# Reading a nanobody's interface with a cupin barrel

The starting design is a 125-residue nanobody that lays its CDR3 loop across the target, a Cupin 2 conserved barrel domain protein, with support from CDR1 and the framework.

Target: MEREEFTQILAREGFKEVVTVTREPDGFLDAHTHPFEAKALILRGELQIKTGSAEQTYQAGQVFHLFADEPHSETYGPEGVAYLVGRK

Starting design: QVQLQESGGGLVQAGGSLRLSCAASGRTSSFKLMGWFRQAPGKEREFVATIRLRGGTAYYTDSVKGRFTISRDNAKNTVYLQMNSLKPDDTAVYYCAALVDNVDDPTTLFFYDYWGQGTQVTVSS

Predicted starting complex, target first:
Amino acid sequence: MEREEFTQILAREGFKEVVTVTREPDGFLDAHTHPFEAKALILRGELQIKTGSAEQTYQAGQVFHLFADEPHSETYGPEGVAYLVGRK
Amino acid sequence: QVQLQESGGGLVQAGGSLRLSCAASGRTSSFKLMGWFRQAPGKEREFVATIRLRGGTAYYTDSVKGRFTISRDNAKNTVYLQMNSLKPDDTAVYYCAALVDNVDDPTTLFFYDYWGQGTQVTVSS
């Protein structure tokens, strides 16, 4: 998915505060929750998200979606990750 | 695994004081900021105060300036919120939150990666 199309989807779906997040090579966030919904487009690098027993890896052009209070962990690839994220 | 554990909430008369603590455990070396948000019944969770763990720069929402003080003890991976001159409007669940990135304006809940379960503060009139 291209950045312009993704931004239009975020606006249509009521996501606010669209920002770019950059994470360090081989970094990770331990299992956690947050009180907001997030939808993000991967711009470069790689992000693995583990939710419950499921896990999925995202690369440039792919979109991930997390609901509010959804437990997850994040692992970043050898070049880190950058993604464009909307939250609400 | 990372955990944020709040303590120090309770019932207090208006004009009174409480001190909240948030102890972080697990892999906490990546934390850049720790802070407090609160949520009153029927309202959205709102920013209260946050502190940069390096350097100690503190940020406050306008309604608590002069009454609340955030501080940190990096050796204990703990932040504190000293709440003085409490008002009934301060009644809320207070949540500790941690941010692993340095951001220019750390006052929105959307930046925070880790969250505690909250501690109730009730201020009676």

Residues are numbered sequentially along each chain, without an antibody numbering scheme. The binder's Phe110 sits among target Glu17, Phe36, Arg87 and Lys88. Its Arg27, Val100, Asp113, Tyr114 and Trp115 line the target loop running from Phe28 to Phe36, and Asp113 also reaches target Arg23.

All structures and binding effects here are model predictions, and experiments might show something different. Each design is built from, and compared with, the best one so far, called the parent. Substitutions are always in the binder.

## CDR3 across the strands and loop

What does D101I/F110L/F111H do? Asp101 grazes target Thr22 and Arg23, and Phe111 rests on target Val19. Phe110 fills its four-residue patch and makes a backbone hydrogen bond to target Arg87.

Result: Predicted affinity is about the same, and the parent stays. Leu110 keeps the phenylalanine's contacts, His111 hydrogen-bonds to target Glu17 and Arg87, and Ile101 only skims the surface. Leucine seems an adequate stand-in at 110 in this combination.

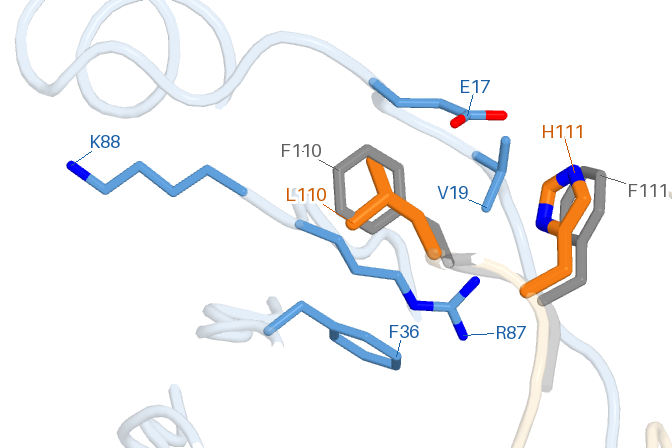
F110L and F111H near target Glu17, Val19, Phe36, Arg87 and Lys88, with old side chains gray, new ones orange and target residues blue. The close-ups each come from a single predicted structure, whose polar contacts are dashed; the discussion ignores those that don't recur across predictions.

How about F111K alone, which replaces the ring on target Val19 with a flexible, charged chain?

Result: The model sees no real change, so the parent is kept. Lys111 finds no lasting partner, suggesting that the Val19 contact contributes little.

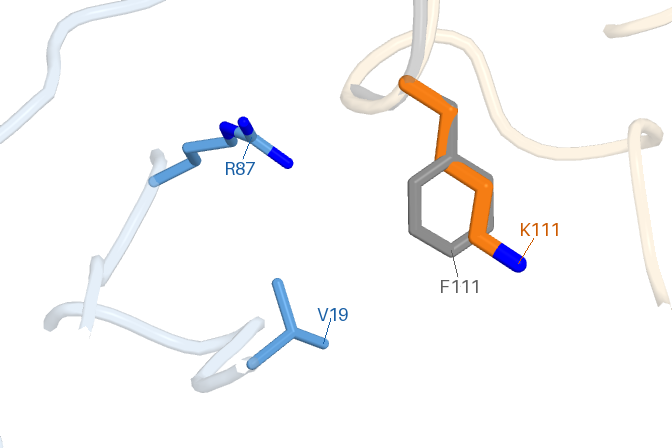
F111K beside target Val19 and Arg87.

What happens with D113H? Asp113 forms a salt bridge with target Arg23 and lies against target Leu29.

Result: Predicted affinity is lower, and the design is set aside. The model cannot place this binder reliably. A likely cost is the loss of this parent's only salt bridge to Arg23.

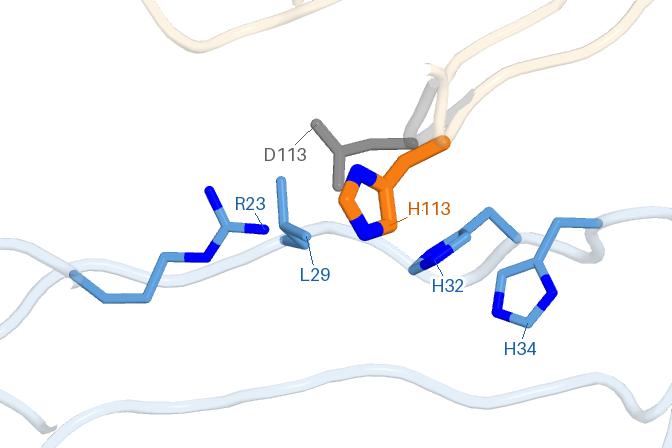
D113H with target Arg23, Leu29, His32 and His34.

How does F110L/F111L/Y114N fare? Besides swapping both phenylalanines, it changes Tyr114, which covers target Leu29, Asp30 and His32 and hydrogen-bonds to the Asp30 backbone.

Result: By the model, this design is much less likely to bind, and no dependable pose emerges. Leu110 and changes at 111 were tolerated earlier, so suspicion falls on losing the Tyr114 ring, though that change is not isolated.

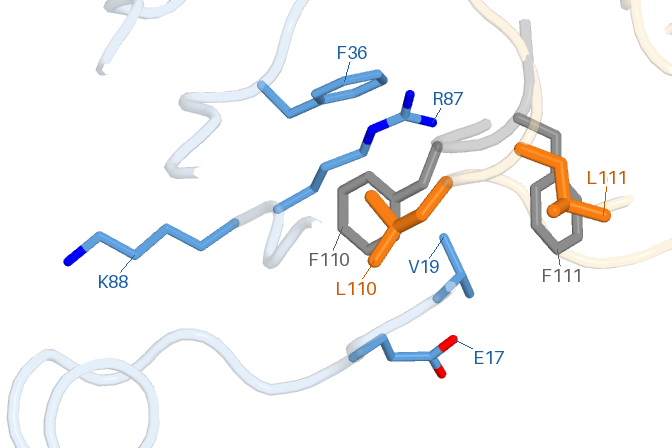
F110L and F111L among target Glu17, Val19, Phe36, Arg87 and Lys88.

What about D113G, which removes the side chain touching target Arg23 and Leu29?

Result: Predicted affinity is far lower, with no well-defined pose. Glycine offers neither charge nor packing surface, and may also loosen CDR3.

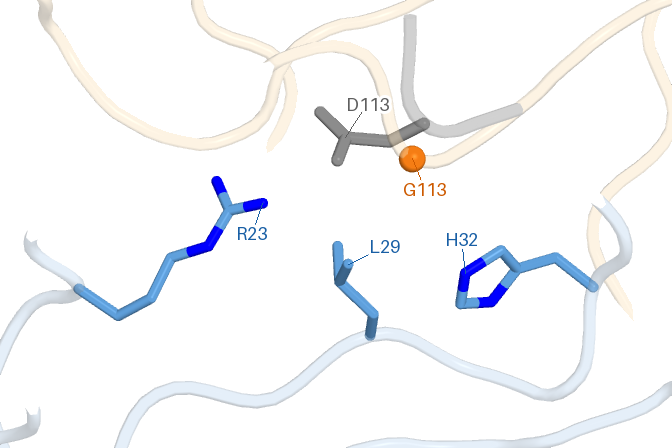
D113G near target Arg23, Leu29 and His32.

## CDR1 and the CDR3 surface

What does S30H bring? Ser30, in CDR1, has no regular contact with the target.

Result: Predicted affinity is higher, and this design becomes the parent. His30 brushes target Phe28, Leu29 and Asp30. The larger side chain may extend the rim of the interface, but such light contact is only a partial explanation.

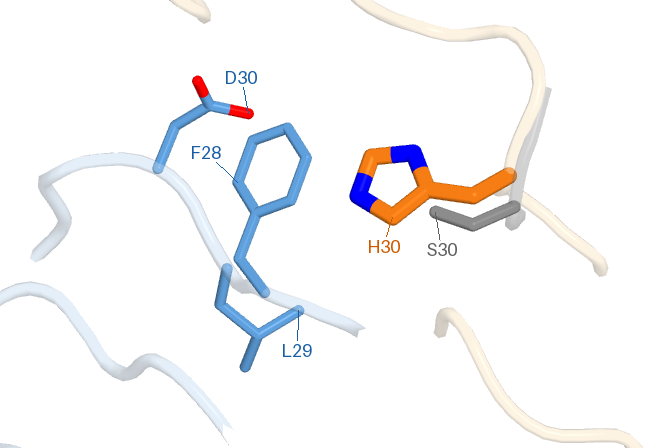
S30H beside target Phe28, Leu29 and Asp30.

How does D101Q/F110H/D113N compare? In this parent, both Asp101 and Asp113 form salt bridges with target Arg23, while Phe110 holds its usual patch.

Result: The model rates binding as much less likely and settles on no clear pose. Both acidic partners of Arg23 are gone and position 110 is more polar. Either could be responsible.

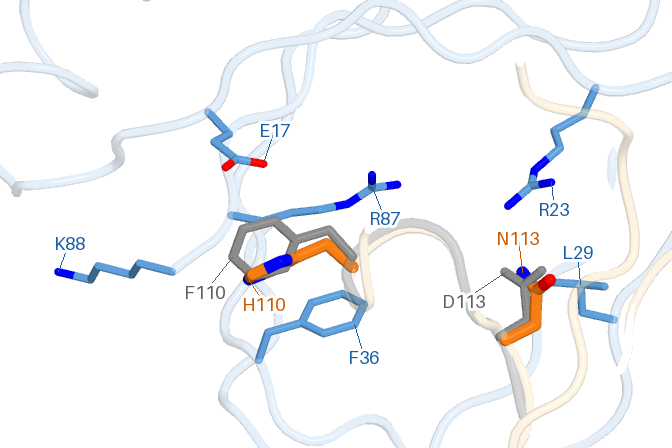
F110H and D113N, laid onto the earlier design's pose, with target Glu17, Arg23, Leu29, Phe36, Arg87 and Lys88.

What does F110S do by itself, at the ring that meets target Glu17, Phe36, Arg87 and Lys88?

Result: Predicted affinity is much lower. Ser110 keeps the backbone bond to Arg87 and adds a hydrogen bond to Glu17, but no longer reaches Phe36 or Lys88. Elsewhere, the binder's Phe111 settles on target Val19 and its Tyr114 stops packing on target Asp30. A polar contact apparently cannot replace nonpolar bulk here.

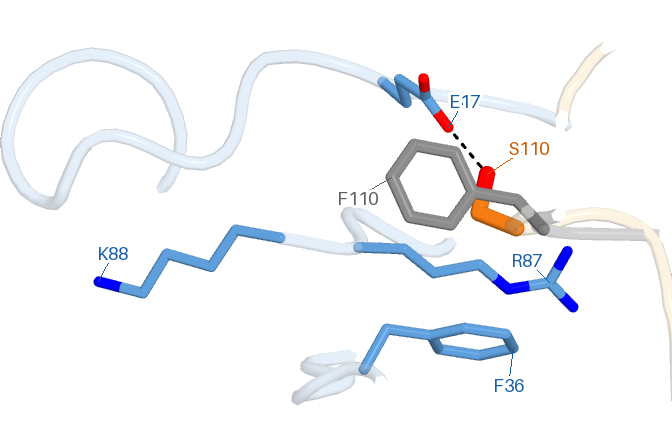
F110S among target Glu17, Phe36, Arg87 and Lys88.

And L99S, at a CDR3 residue with no consistent target contact?

Result: This design is more likely to bind, by the model, and takes over as parent with His30 retained. Ser99 makes no consistent contact either, so the interface does not explain the gain. An effect on loop shape is possible.

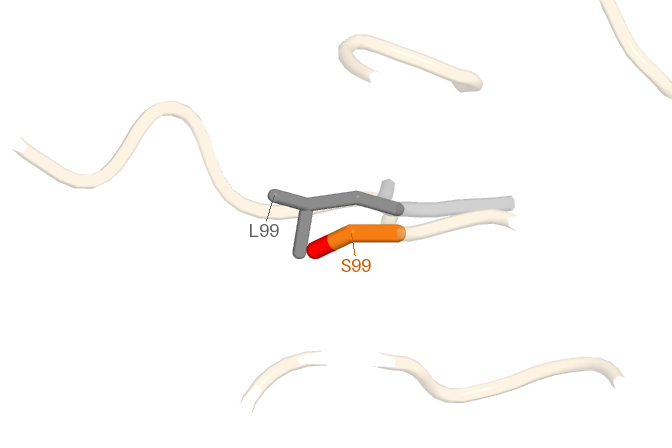
L99S, with no target residue close enough to be drawn.

What follows from R27M? In CDR1, Arg27 lies against target Phe28, hydrogen-bonds to its backbone and forms a salt bridge with target Asp30.

Result: The prediction is for far lower affinity. Met27 still touches Phe28 but makes neither polar interaction, and the binder's Tyr114 trades packing on target Asp30 for a hydrogen bond to it. Arginine's charged, hydrogen-donating tip seems to be what this site needs.

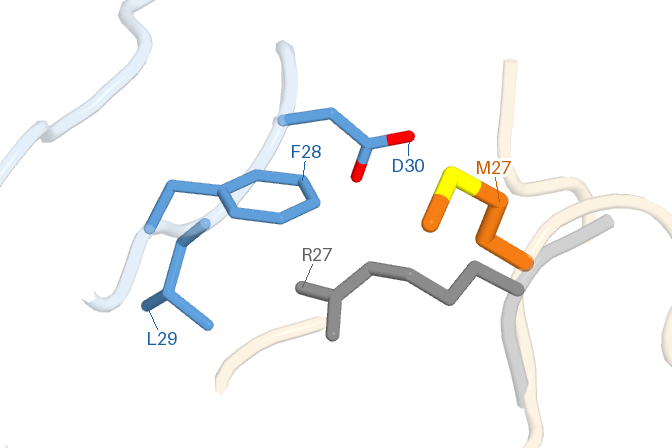
R27M beside target Phe28, Leu29 and Asp30.

## Along CDR3, from Val100 to Tyr114

How does V100D/L109T/F110I turn out? Val100 rests on target Leu29, while Leu109 and Phe110 both lean on target Phe36.

Result: Binding is much less likely, by the model, and the pose is uncertain. A charge beside Leu29 and smaller, branched residues beside Phe36 could each spoil the nonpolar packing.

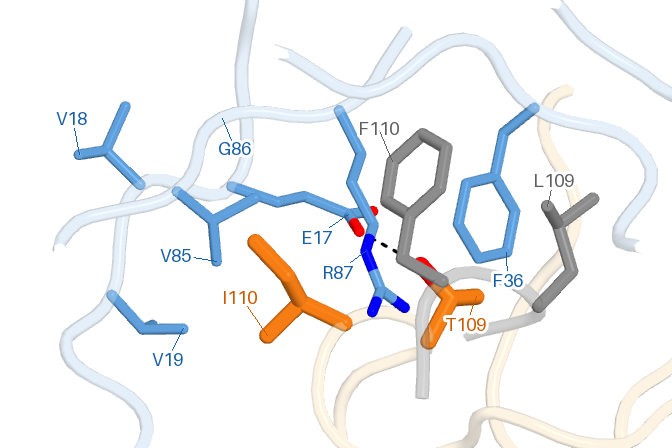
F110I and L109T near target Glu17, Val19, Phe36 and Arg87.

What about D101N/Y112K/D113S? In the current parent, Asp101 holds the salt bridge to target Arg23, and Asp113 only packs against target Leu29. Tyr112 lightly touches target His34 and Phe36.

Result: Predicted affinity is far lower, and no reliable pose is found. Arg23 is again left without either aspartate, which may matter, although the new lysine could contribute too.

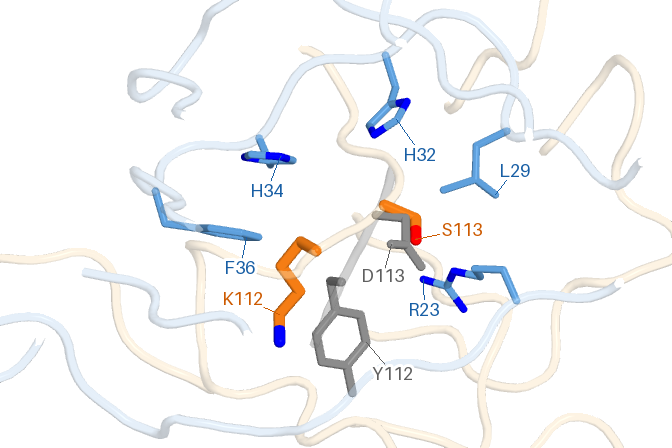
D113S and Y112K, laid onto the earlier design's pose, with target Arg23, Leu29, His32, His34 and Phe36.

What does T108Y do, where the threonine just reaches target Glu17?

Result: The model gives a lower affinity. Tyr108 touches Glu17 just as lightly, so the ring gains nothing, and the contacts leave the drop unexplained.

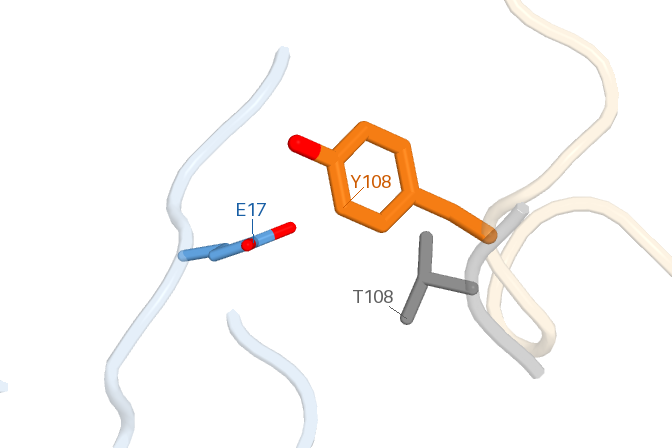
T108Y beside target Glu17.

How does F110P/Y112F/Y114L compare? Phe110 occupies its patch and Tyr112 grazes target His34 and Phe36. Tyr114 now packs on target Asp30 and His32, still bonding to the Asp30 backbone.

Result: This design is less likely to bind, by the model. The pose shifts: Pro110 meets target Glu17 and Val19 but leaves Phe36 and Lys88, Phe112 makes a backbone bond to target Arg87, and Leu114 keeps only target His32. The binder's Val2 and His30 gain contacts, while Val100 leaves target Leu29 and Arg27 loses its bond to the target's Phe28 backbone. The gains apparently fall short of the losses.

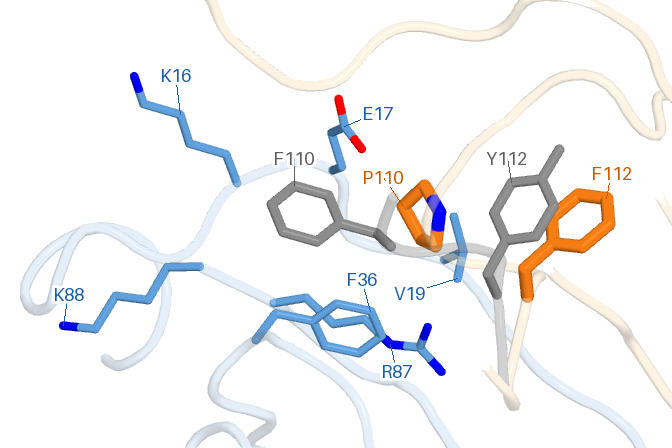
F110P and Y112F near target Glu17, Val19, Phe36, Arg87 and Lys88.

What happens with Y114I alone, replacing the ring on target Asp30 and His32 with a branched chain?

Result: Predicted affinity is lower. Ile114 touches target Leu29 and His32 but loses Asp30. The binder's Val2 bonds to target Ala31, and its His30 takes over from Arg27 in bonding to the target's Phe28 backbone. A flat ring probably fits this loop better.

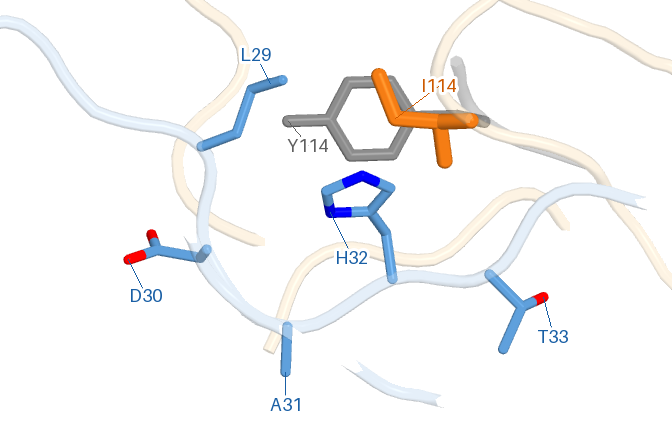
Y114I against target Leu29, Asp30, Ala31, His32 and Thr33.

And Y114D, which puts an acid at the same spot on target Asp30 and His32?

Result: By the model, binding is far less likely, with no trustworthy pose. Aspartate gives up the ring's surface and probably repels Asp30 as well.

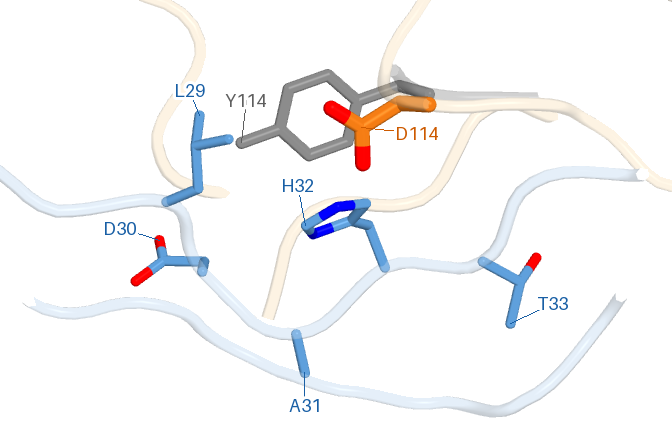
Y114D near target Leu29, Asp30, Ala31, His32 and Thr33.

## CDR2 and the far end of CDR3

What does G55S do? Gly55, in CDR2, makes no sustained contact with the target.

Result: Predicted affinity is essentially unchanged, and the parent stays. Ser55 also remains outside the interface.

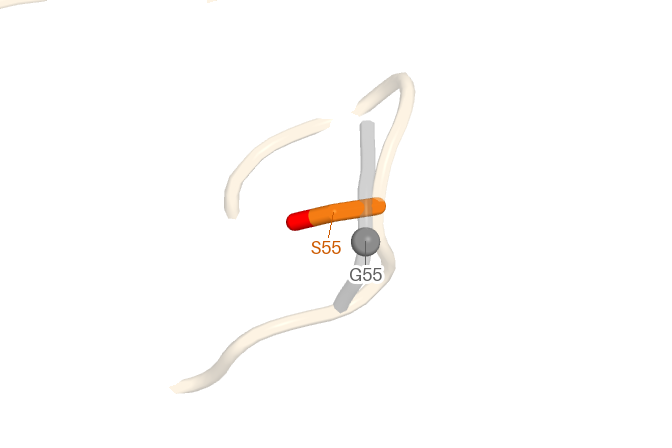
G55S, with no target residue near enough to be drawn.

How does F111K/D113N/Y114F fare? Phe111 now only brushes target Glu17 and Arg87, Asp113 rests on target Leu29, and Tyr114 covers target Asp30 and His32.

Result: Predicted affinity is higher, and all three substitutions are kept. Lys111 packs against target Glu17, a plausible charge match, and the binder's Thr108 gains a hydrogen bond to that glutamate. Asn113 stays on Leu29, its lost charge perhaps affordable because Asp101 pairs with target Arg23. Phe114 spans Leu29, Asp30 and His32 without the tyrosine's hydrogen bond. No substitution can take sole credit, and F111K alone was neutral in the starting design.

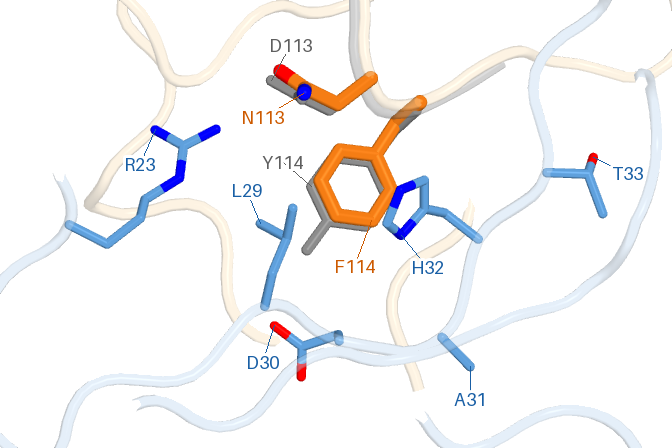
Y114F and D113N with target Arg23, Leu29, Asp30 and His32.

## The whole interface

The best design carries S30H/L99S/F111K/D113N/Y114F. Its predicted affinity is much higher than the starting design's, and the model is confident in its interface.

Final design: QVQLQESGGGLVQAGGSLRLSCAASGRTSHFKLMGWFRQAPGKEREFVATIRLRGGTAYYTDSVKGRFTISRDNAKNTVYLQMNSLKPDDTAVYYCAASVDNVDDPTTLFKYNFWGQGTQVTVSS

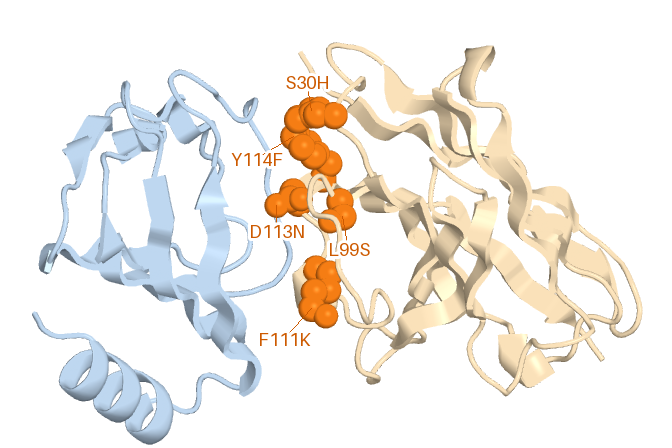
The final complex, with the target pale blue, the binder pale orange and side chains that differ from the start as orange spheres.

The predictions favor a large nonpolar residue at binder position 110, set against target Phe36, Glu17, Arg87 and Lys88. Phenylalanine serves, and leucine was tolerated in one combination. On the target's loop, they favor an aromatic ring at binder position 114 and arginine at 27, paired with target Asp30 and the Phe28 backbone. They also favor keeping an aspartate on target Arg23, supplied by Asp101 in the final design.

Around these anchors, the best design keeps nonpolar Val100 and Leu109 on target Leu29 and Phe36. The model also prefers histidine at binder position 30 and serine at 99, for less clear reasons, while 111 accepts varied side chains.

By the same predictions, avoid small or polar residues at 110, non-aromatic and especially acidic ones at 114, tyrosine at 108, losing the charge at 27, and leaving target Arg23 without an acidic partner.